# A nanobody against a DUF2185 domain, mutation by mutation

The surface covered by this nanobody combined hydrophobic strand residues, an acidic loop and charged helical side chains. It belonged to a DUF2185 domain-containing protein from Comamonadaceae. Binding was never measured: all structures and outcomes here came from computational prediction.

Target sequence: MTWNFLQPRNLAVITTNRVVAGENEVLHVSHDEDDGGWQFLDGAAFAEADALVVGLGRMIDSDPTLAELADLPEGFVAKRRSKSDAWVRERRV

Starting nanobody: QVQLQESGGGLVQAGESLRLSCAASGGLSSFYGLGWFRQAPGKEREFVASIYRDRPTTYAMDFVKGRFTISRDNSKNTLYLQMNSLKPEDTAVYYCAAKYRRSLSLVESGIDYWGQGTQVTVSS

Numbering ran sequentially along each chain, without an antibody scheme. At the start, the binder's framework lay over target Ala12, Val53 and Val54 and formed a salt bridge with Arg58. CDR2 reached target Glu48, Ala51 and Val53, while CDR3 met Ile14, Asp34 and Asp35. Every mutation was made in the binder, and each variant was compared with its parent, the best design up to that point.

## p.Arg55Pro and p.Leu104Ile

Arg55 in CDR2 had no steady target contact, and Leu104 in CDR3 rested on target Ile14. The calculation had no clear preference between variant and parent, so the parent stayed. Pro55 grazed target Glu48, and Ile104 still met Ile14, suggesting that either aliphatic isomer could serve there.

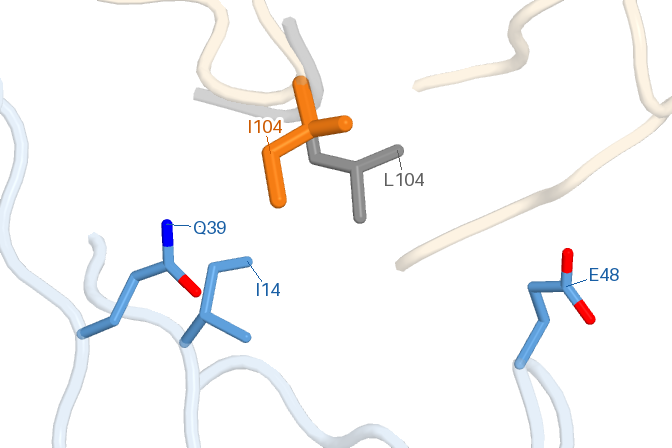
The p.Leu104Ile site with target Ile14, Gln39 and Glu48, showing the old side chain in gray, the new in orange and target residues in blue. The close-ups each come from a single predicted structure, whose polar contacts are dashed; only those that persist from model to model count as bonds in the text.

## p.Val107Leu

Val107 in CDR3 lay against target Asp35. Lengthening it was neither favored nor disfavored, and valine was retained. Leu107 reached target Leu11, Gly36 and Gly37, and binder Leu106 gained contact with target Val53, but this different packing brought no predicted advantage.

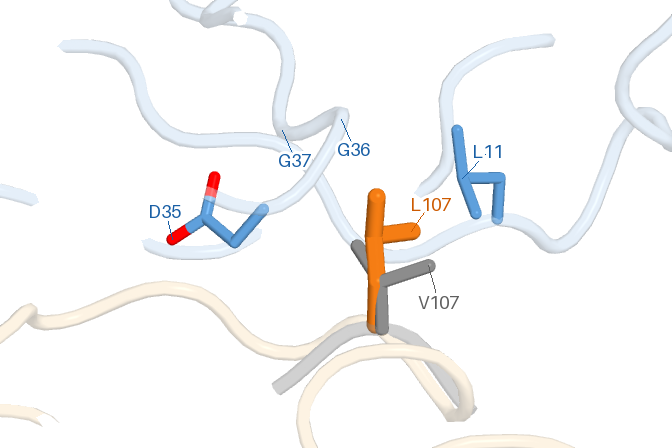
The p.Val107Leu site with target Leu11, Asp35, Gly36 and Gly37.

## p.Arg55Lys and p.Ser105Lys

Arg55 lacked a steady partner, while Ser105 in CDR3 only brushed target Ile14, Asp32, Asp35 and Gly37. The calculation disfavored the pair and could not place the binder reliably. Lys105 may have been too long for its site despite the nearby acids, although the two mutations were not separated.

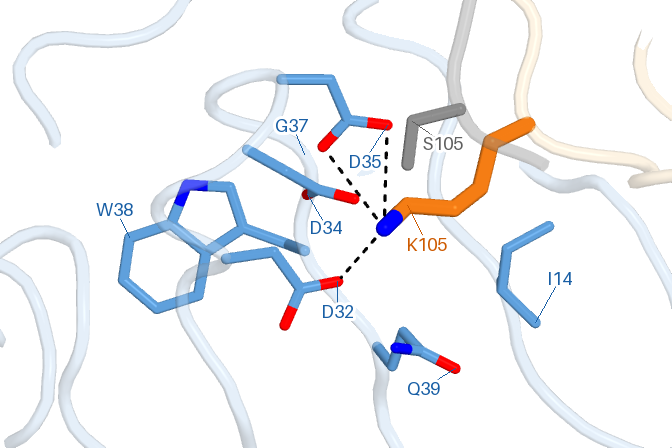
The p.Ser105Lys site with target Ile14, Asp32, Asp35 and Gly37.

## p.Tyr59Trp, p.Ser105Gly and p.Gly110Arg

Tyr59 in CDR2 covered target Ala51 and Val53. In CDR3, Ser105 made only its glancing contacts and Gly110 had no steady ones. Strongly favored by the calculation, this variant became the parent.

Trp59 spread across target Glu48 and Val53, and the Gly105 backbone hydrogen-bonded to target Asp35. Arg110 lay against that aspartate, hydrogen-bonded to the backbone of target Glu33 and Asp34, and formed a salt bridge with target Glu74. Binder Glu46 also met target Asn10. A broader ring, a closer loop and a positive charge amid acids were all plausible contributors, but none could be credited alone.

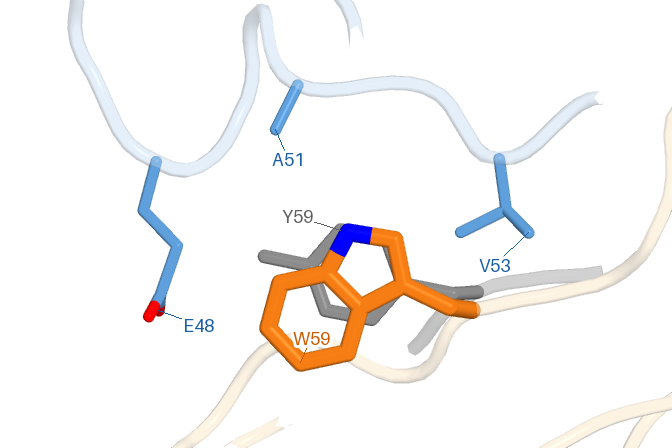
The p.Tyr59Trp site with target Glu48, Ala51 and Val53.

## p.Pro56Ile and p.Val107Ile

Pro56 in CDR2 skimmed target Glu48, and Val107 now sat on target Leu11 and Gly36. This combination was heavily disfavored and dropped. No dependable complex emerged, leaving it unclear whether lost proline rigidity or added bulk at 107 was responsible.

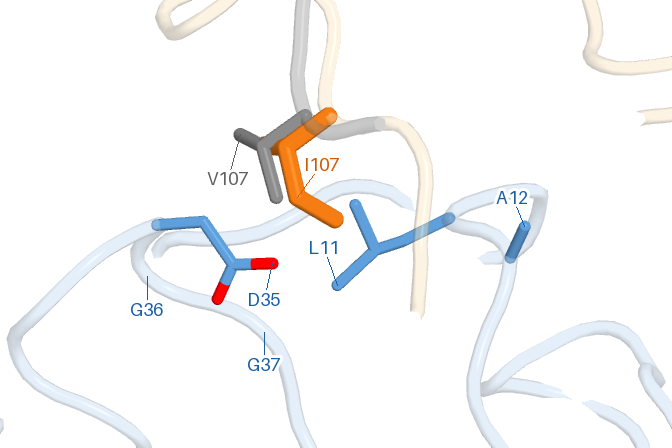
The p.Val107Ile site with target Leu11, Asp35 and Gly36.

## p.Trp59Gln

Trp59 spanned target Glu48 and Val53. The calculation strongly disfavored glutamine in its place. Gln59 kept only Val53, and CDR3 changed too: Gly105 lost its hydrogen bond to target Asp35, and Val107 moved from target Gly36 toward Asp35. The broad indole ring probably helped seat the whole binder in a way that a flexible amide could not.

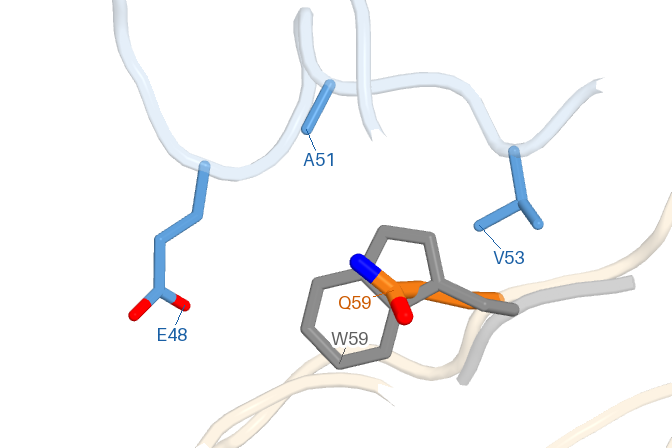
The p.Trp59Gln site with target Glu48, Ala51 and Val53.

## p.Gly105Asn and p.Val107Ala

Gly105 bonded through its backbone to target Asp35, while Val107 covered target Leu11 and Gly36. The variant was disfavored. Asn105 preserved the bond and added packing on target Asp35 and Gly37, but Ala107 gave up valine's contacts and merely brushed Asp35. Lost hydrophobic cover, crowding at 105, or both could have been the cause.

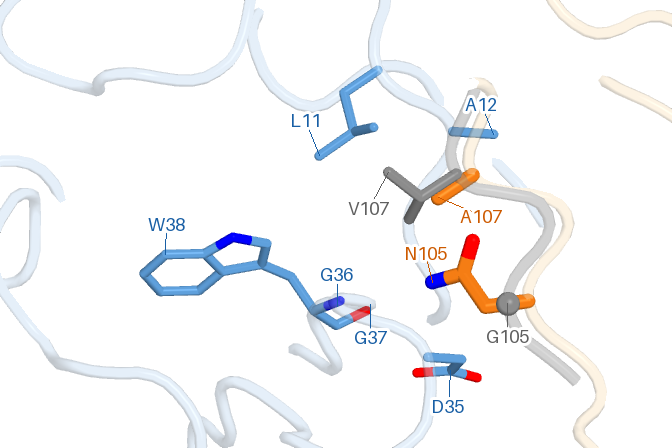
The p.Gly105Asn and p.Val107Ala sites with target Leu11, Asp35, Gly36 and Gly37.

## p.Thr57Asn and p.Arg101Val

Thr57 in CDR2 packed against target Glu48 and hydrogen-bonded to it. Arg101 in CDR3 lay on target Asp34 and bonded to its backbone. The calculation favored this variant, and both mutations were carried forward.

Asn57 kept threonine's interactions, whereas Val101 kept only the packing. Binder Asp62 also lost its backbone bond to target Val53 and its contact with Val54. The contacts therefore did not explain the gain, though a compact valine may have cost less flexibility to hold in place than arginine.

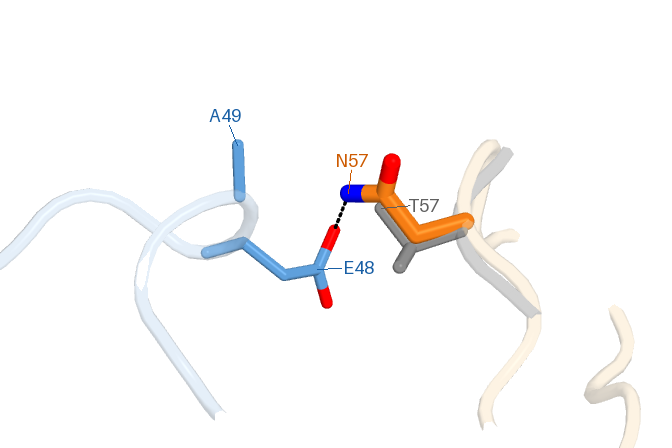
The p.Thr57Asn site with target Glu48 and Ala49.

## p.Val101Ser

Val101 leaned on target Asp34. Serine here was sharply disfavored. It hardly reached Asp34, and binder Asn57 stopped packing on target Glu48. The position apparently needed some nonpolar bulk, even beside an acid.

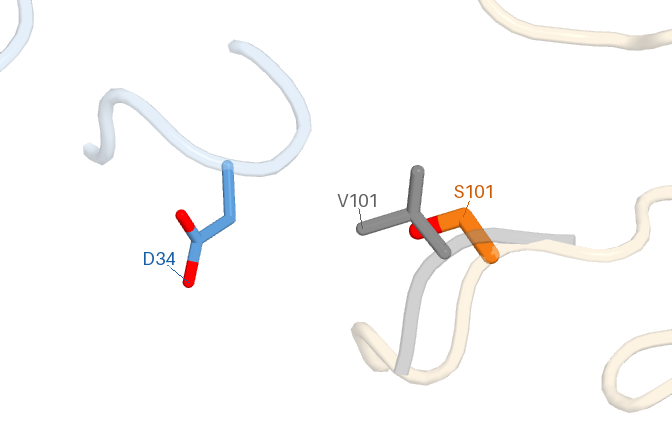
The p.Val101Ser site with target Asp34.

## p.Ser103Thr

Ser103 in CDR3 nestled against target Asp35 and hydrogen-bonded to it. Adding a methyl group was disfavored by the calculation. Thr103 retained both interactions, but in CDR2, Asn57 lost its hydrogen bond to target Glu48 while Trp59 gained one to the backbone of target Ala51. The branched side chain may have shifted how the binder sat.

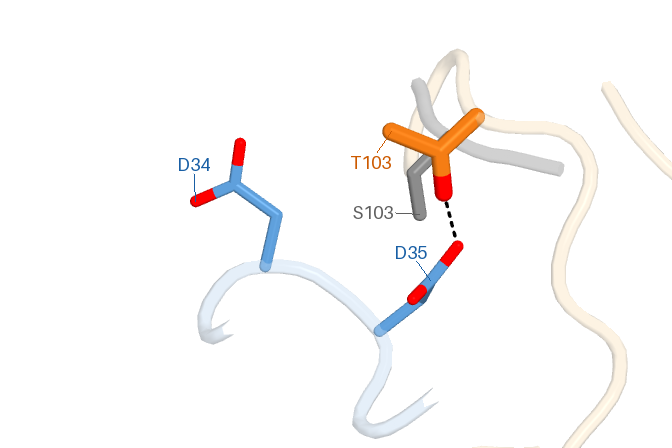
The p.Ser103Thr site with target Asp34 and Asp35.

## p.Val101Lys

The parent's Val101 offered target Asp34 a nonpolar contact. The calculation disfavored exchanging it for lysine. Lys101 still packed on Asp34 but formed no salt bridge, so it probably added flexibility without putting its charge to use.

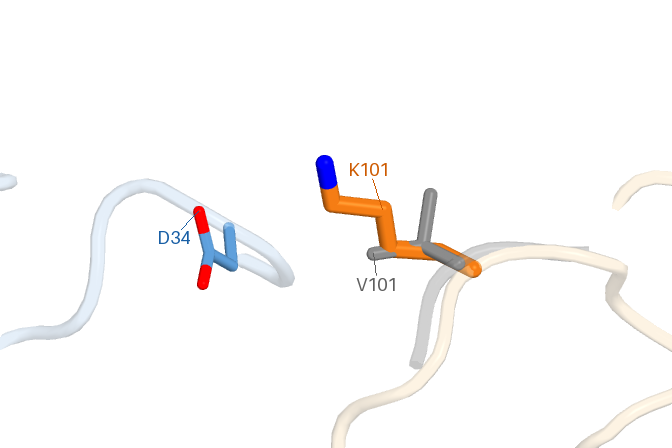
The p.Val101Lys site with target Asp34.

## p.Asn57Arg, p.Val101Phe and p.Leu104Tyr

Asn57 bonded to target Glu48, Val101 touched target Asp34, and Leu104 rested on target Ile14. Enlarging all three was strongly disfavored. The binder's placement became uncertain, perhaps through crowding, and no single mutation could be blamed.

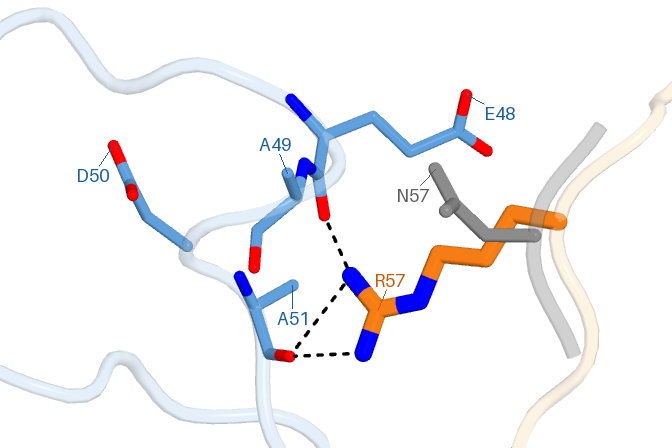
The p.Asn57Arg site with target Glu48, Ala49, Asp50 and Ala51.

## p.Ser103Asp and p.Val107Leu

Ser103 hydrogen-bonded to target Asp35, and Val107 lay on target Leu11 and Gly36. The calculation disfavored this pair by a wide margin and found no trustworthy arrangement. Because Leu107 had been neutral in an earlier parent, the likelier cause was Asp103, which replaced a hydrogen-bond donor with a negative charge facing an acid.

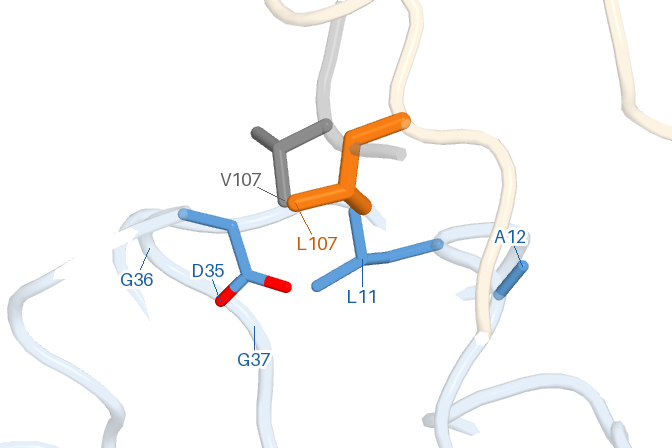
The p.Val107Leu site with target Leu11, Asp35 and Gly36.

## p.Leu106Trp

Leu106 in CDR3 made no consistent contact with the target. Tryptophan was favored, and this variant took over as parent.

Trp106 itself only grazed target Leu11. Elsewhere, Trp59 gained packing on target Ile14 and Ala51, and binder Asp62 recovered its backbone bond to target Val53, although binder Glu46 left target Asn10. The benefit thus seemed indirect, perhaps arising because the large ring steadied CDR3 and improved the overall fit.

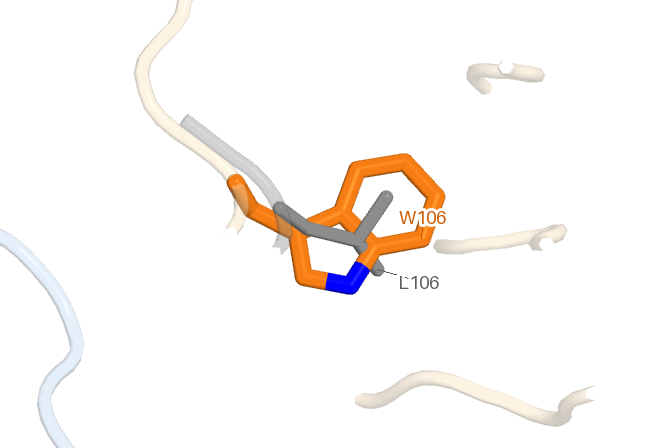
The p.Leu106Trp site, with no target residue near enough to be drawn.

## p.Gly105His

Gly105 engaged target Asp35 through its backbone. Histidine was heavily disfavored by the calculation.

His105 kept that bond, added hydrogen bonds to target Asp35 and the Trp38 backbone, and packed on target Ile14, Asp35, Gly37, Trp38 and Gln39. Binder Asp62 also regained target Val54. However, binder Lys99 lost its salt bridge to Asp35, Val101 left target Asp34, and Trp59 left target Glu48. The ring probably made its contacts by displacing others, a reminder that a well-connected residue need not improve an interface.

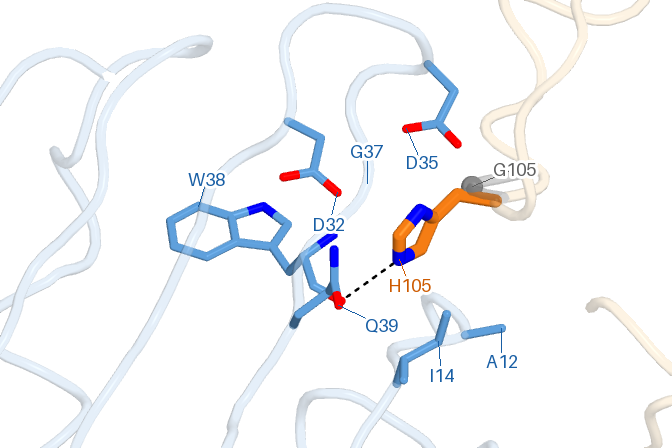
The p.Gly105His site with target Ile14, Asp35, Gly37, Trp38 and Gln39.

## p.Ser103Asn and p.Val107Lys

Ser103 supplied a hydroxyl to target Asp35, while Val107 covered target Leu11 and Gly36. The calculation strongly disfavored the variant, leaving its binding geometry unresolved. A larger group at 103 or a charge against nonpolar surface at 107 could each have interfered.

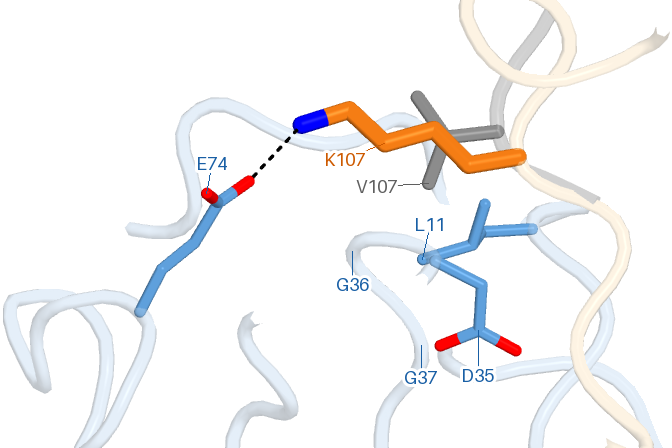
The p.Val107Lys site with target Leu11, Asp35, Gly36 and Glu74.

## p.Pro56Glu, p.Ser103Gly and p.Leu104Val

Pro56 brushed target Glu48, and Ser103 bonded to target Asp35. Leu104 packed on target Ile14, with its backbone also bonded to Asp35. Together, the mutations were disfavored.

Val104 preserved leucine's interactions, but Glu56 found no steady partner and Gly103 lost the hydrogen bond. Packing also disappeared between Asn57 and target Glu48, Trp59 and target Ile14, and Val101 and target Asp34. The missing hydroxyl was a plausible cause, though it was not tested alone.

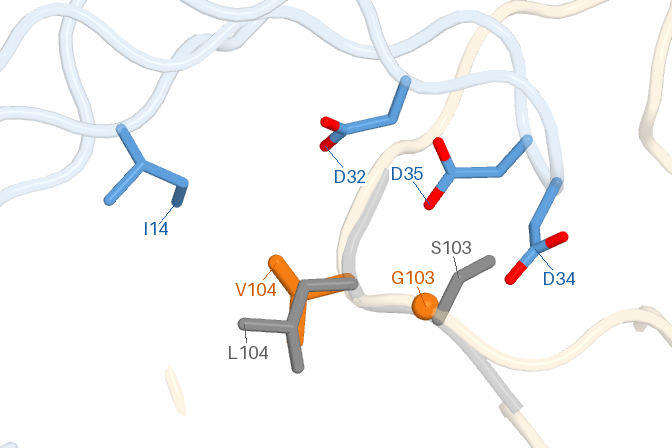
The p.Leu104Val and p.Ser103Gly sites with target Ile14, Asp34 and Asp35.

## p.Gly105Ala

Gly105 met target Asp35 with backbone alone. Adding one methyl group was strongly disfavored. Ala105 kept the bond and packed on Asp35, but Leu104 lost its own backbone bond there, Val107 left target Leu11, and Asn57 lost packing on target Glu48. As the histidine result had hinted, this loop probably needed glycine's small size or backbone freedom.

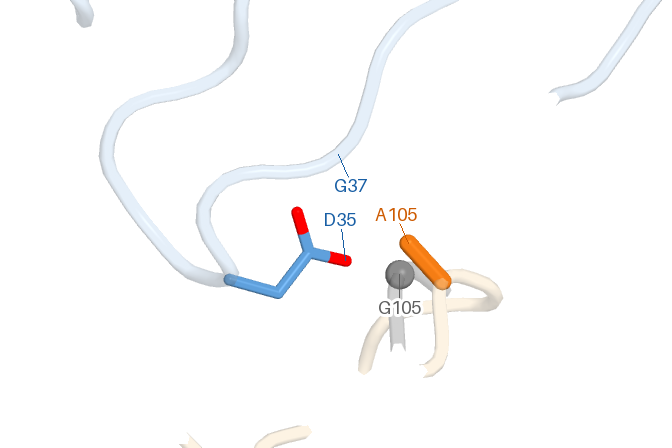
The p.Gly105Ala site with target Asp35 and Gly37.

## p.Asn57Asp

Asn57 packed on target Glu48 and hydrogen-bonded to it. The calculation disfavored aspartate. Asp57 remained against Glu48 without the hydrogen bond, and Trp59 lost contact with that glutamate. With shape nearly unchanged, repulsion between the carboxylates was the likely reason.

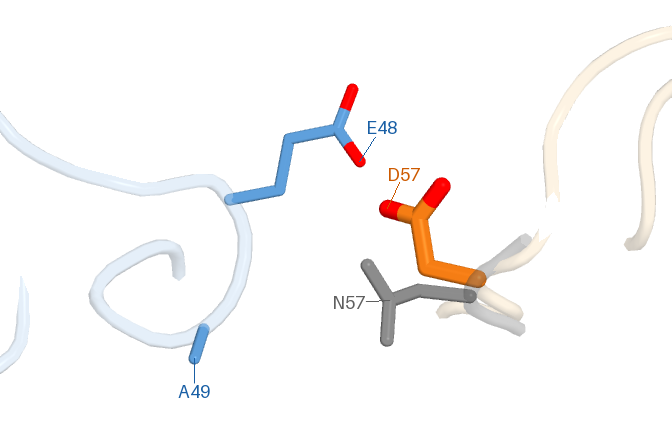
The p.Asn57Asp site with target Glu48 and Ala49.

## The final design

The best design overall was the p.Leu106Trp variant, which also carried p.Thr57Asn, p.Tyr59Trp, p.Arg101Val, p.Ser105Gly and p.Gly110Arg. It was strongly favored over the starting nanobody, and its interface was predicted with confidence.

Final nanobody: QVQLQESGGGLVQAGESLRLSCAASGGLSSFYGLGWFRQAPGKEREFVASIYRDRPNTWAMDFVKGRFTISRDNSKNTLYLQMNSLKPEDTAVYYCAAKYVRSLGWVESRIDYWGQGTQVTVSS

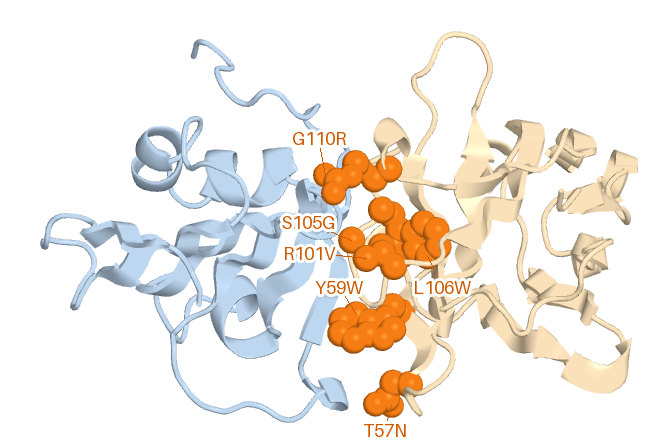
The whole final complex, with the target pale blue, the binder pale orange and side chains that differ from the start as orange spheres.

## What the predictions favored against this target

Over the target's hydrophobic strands, the predictions favored broad nonpolar cover. Binder Trp59 spanned target Ile14, Glu48, Ala51 and Val53, supported by framework Phe47 and Met61 over target Ala12 and Val53. Aliphatic residues at binder 104 and 107 covered target Ile14 and Leu11, while tryptophan at 106 seemed to help indirectly.

Around the acidic loop, they favored well-placed hydrogen-bond donors and positive charges. Target Asp35 was central, engaging binder Ser103, the backbone of Leu104 and Gly105, and Lys99. Binder Arg110 linked that loop to target Glu74, and compact valine suited position 101 against target Asp34. At the helices, target Glu48 took a neutral donor from binder Asn57 and a salt bridge from Arg55, while target Arg58 paired with binder Asp62.

The predictions argued against trading Trp59 for a smaller polar residue, adding a side chain to Gly105, replacing Ser103, or putting serine or lysine in place of Val101. They also disfavored a negative charge facing target Glu48, and probably Asp35. Above all, they disfavored new local contacts that came at the expense of the wider fit.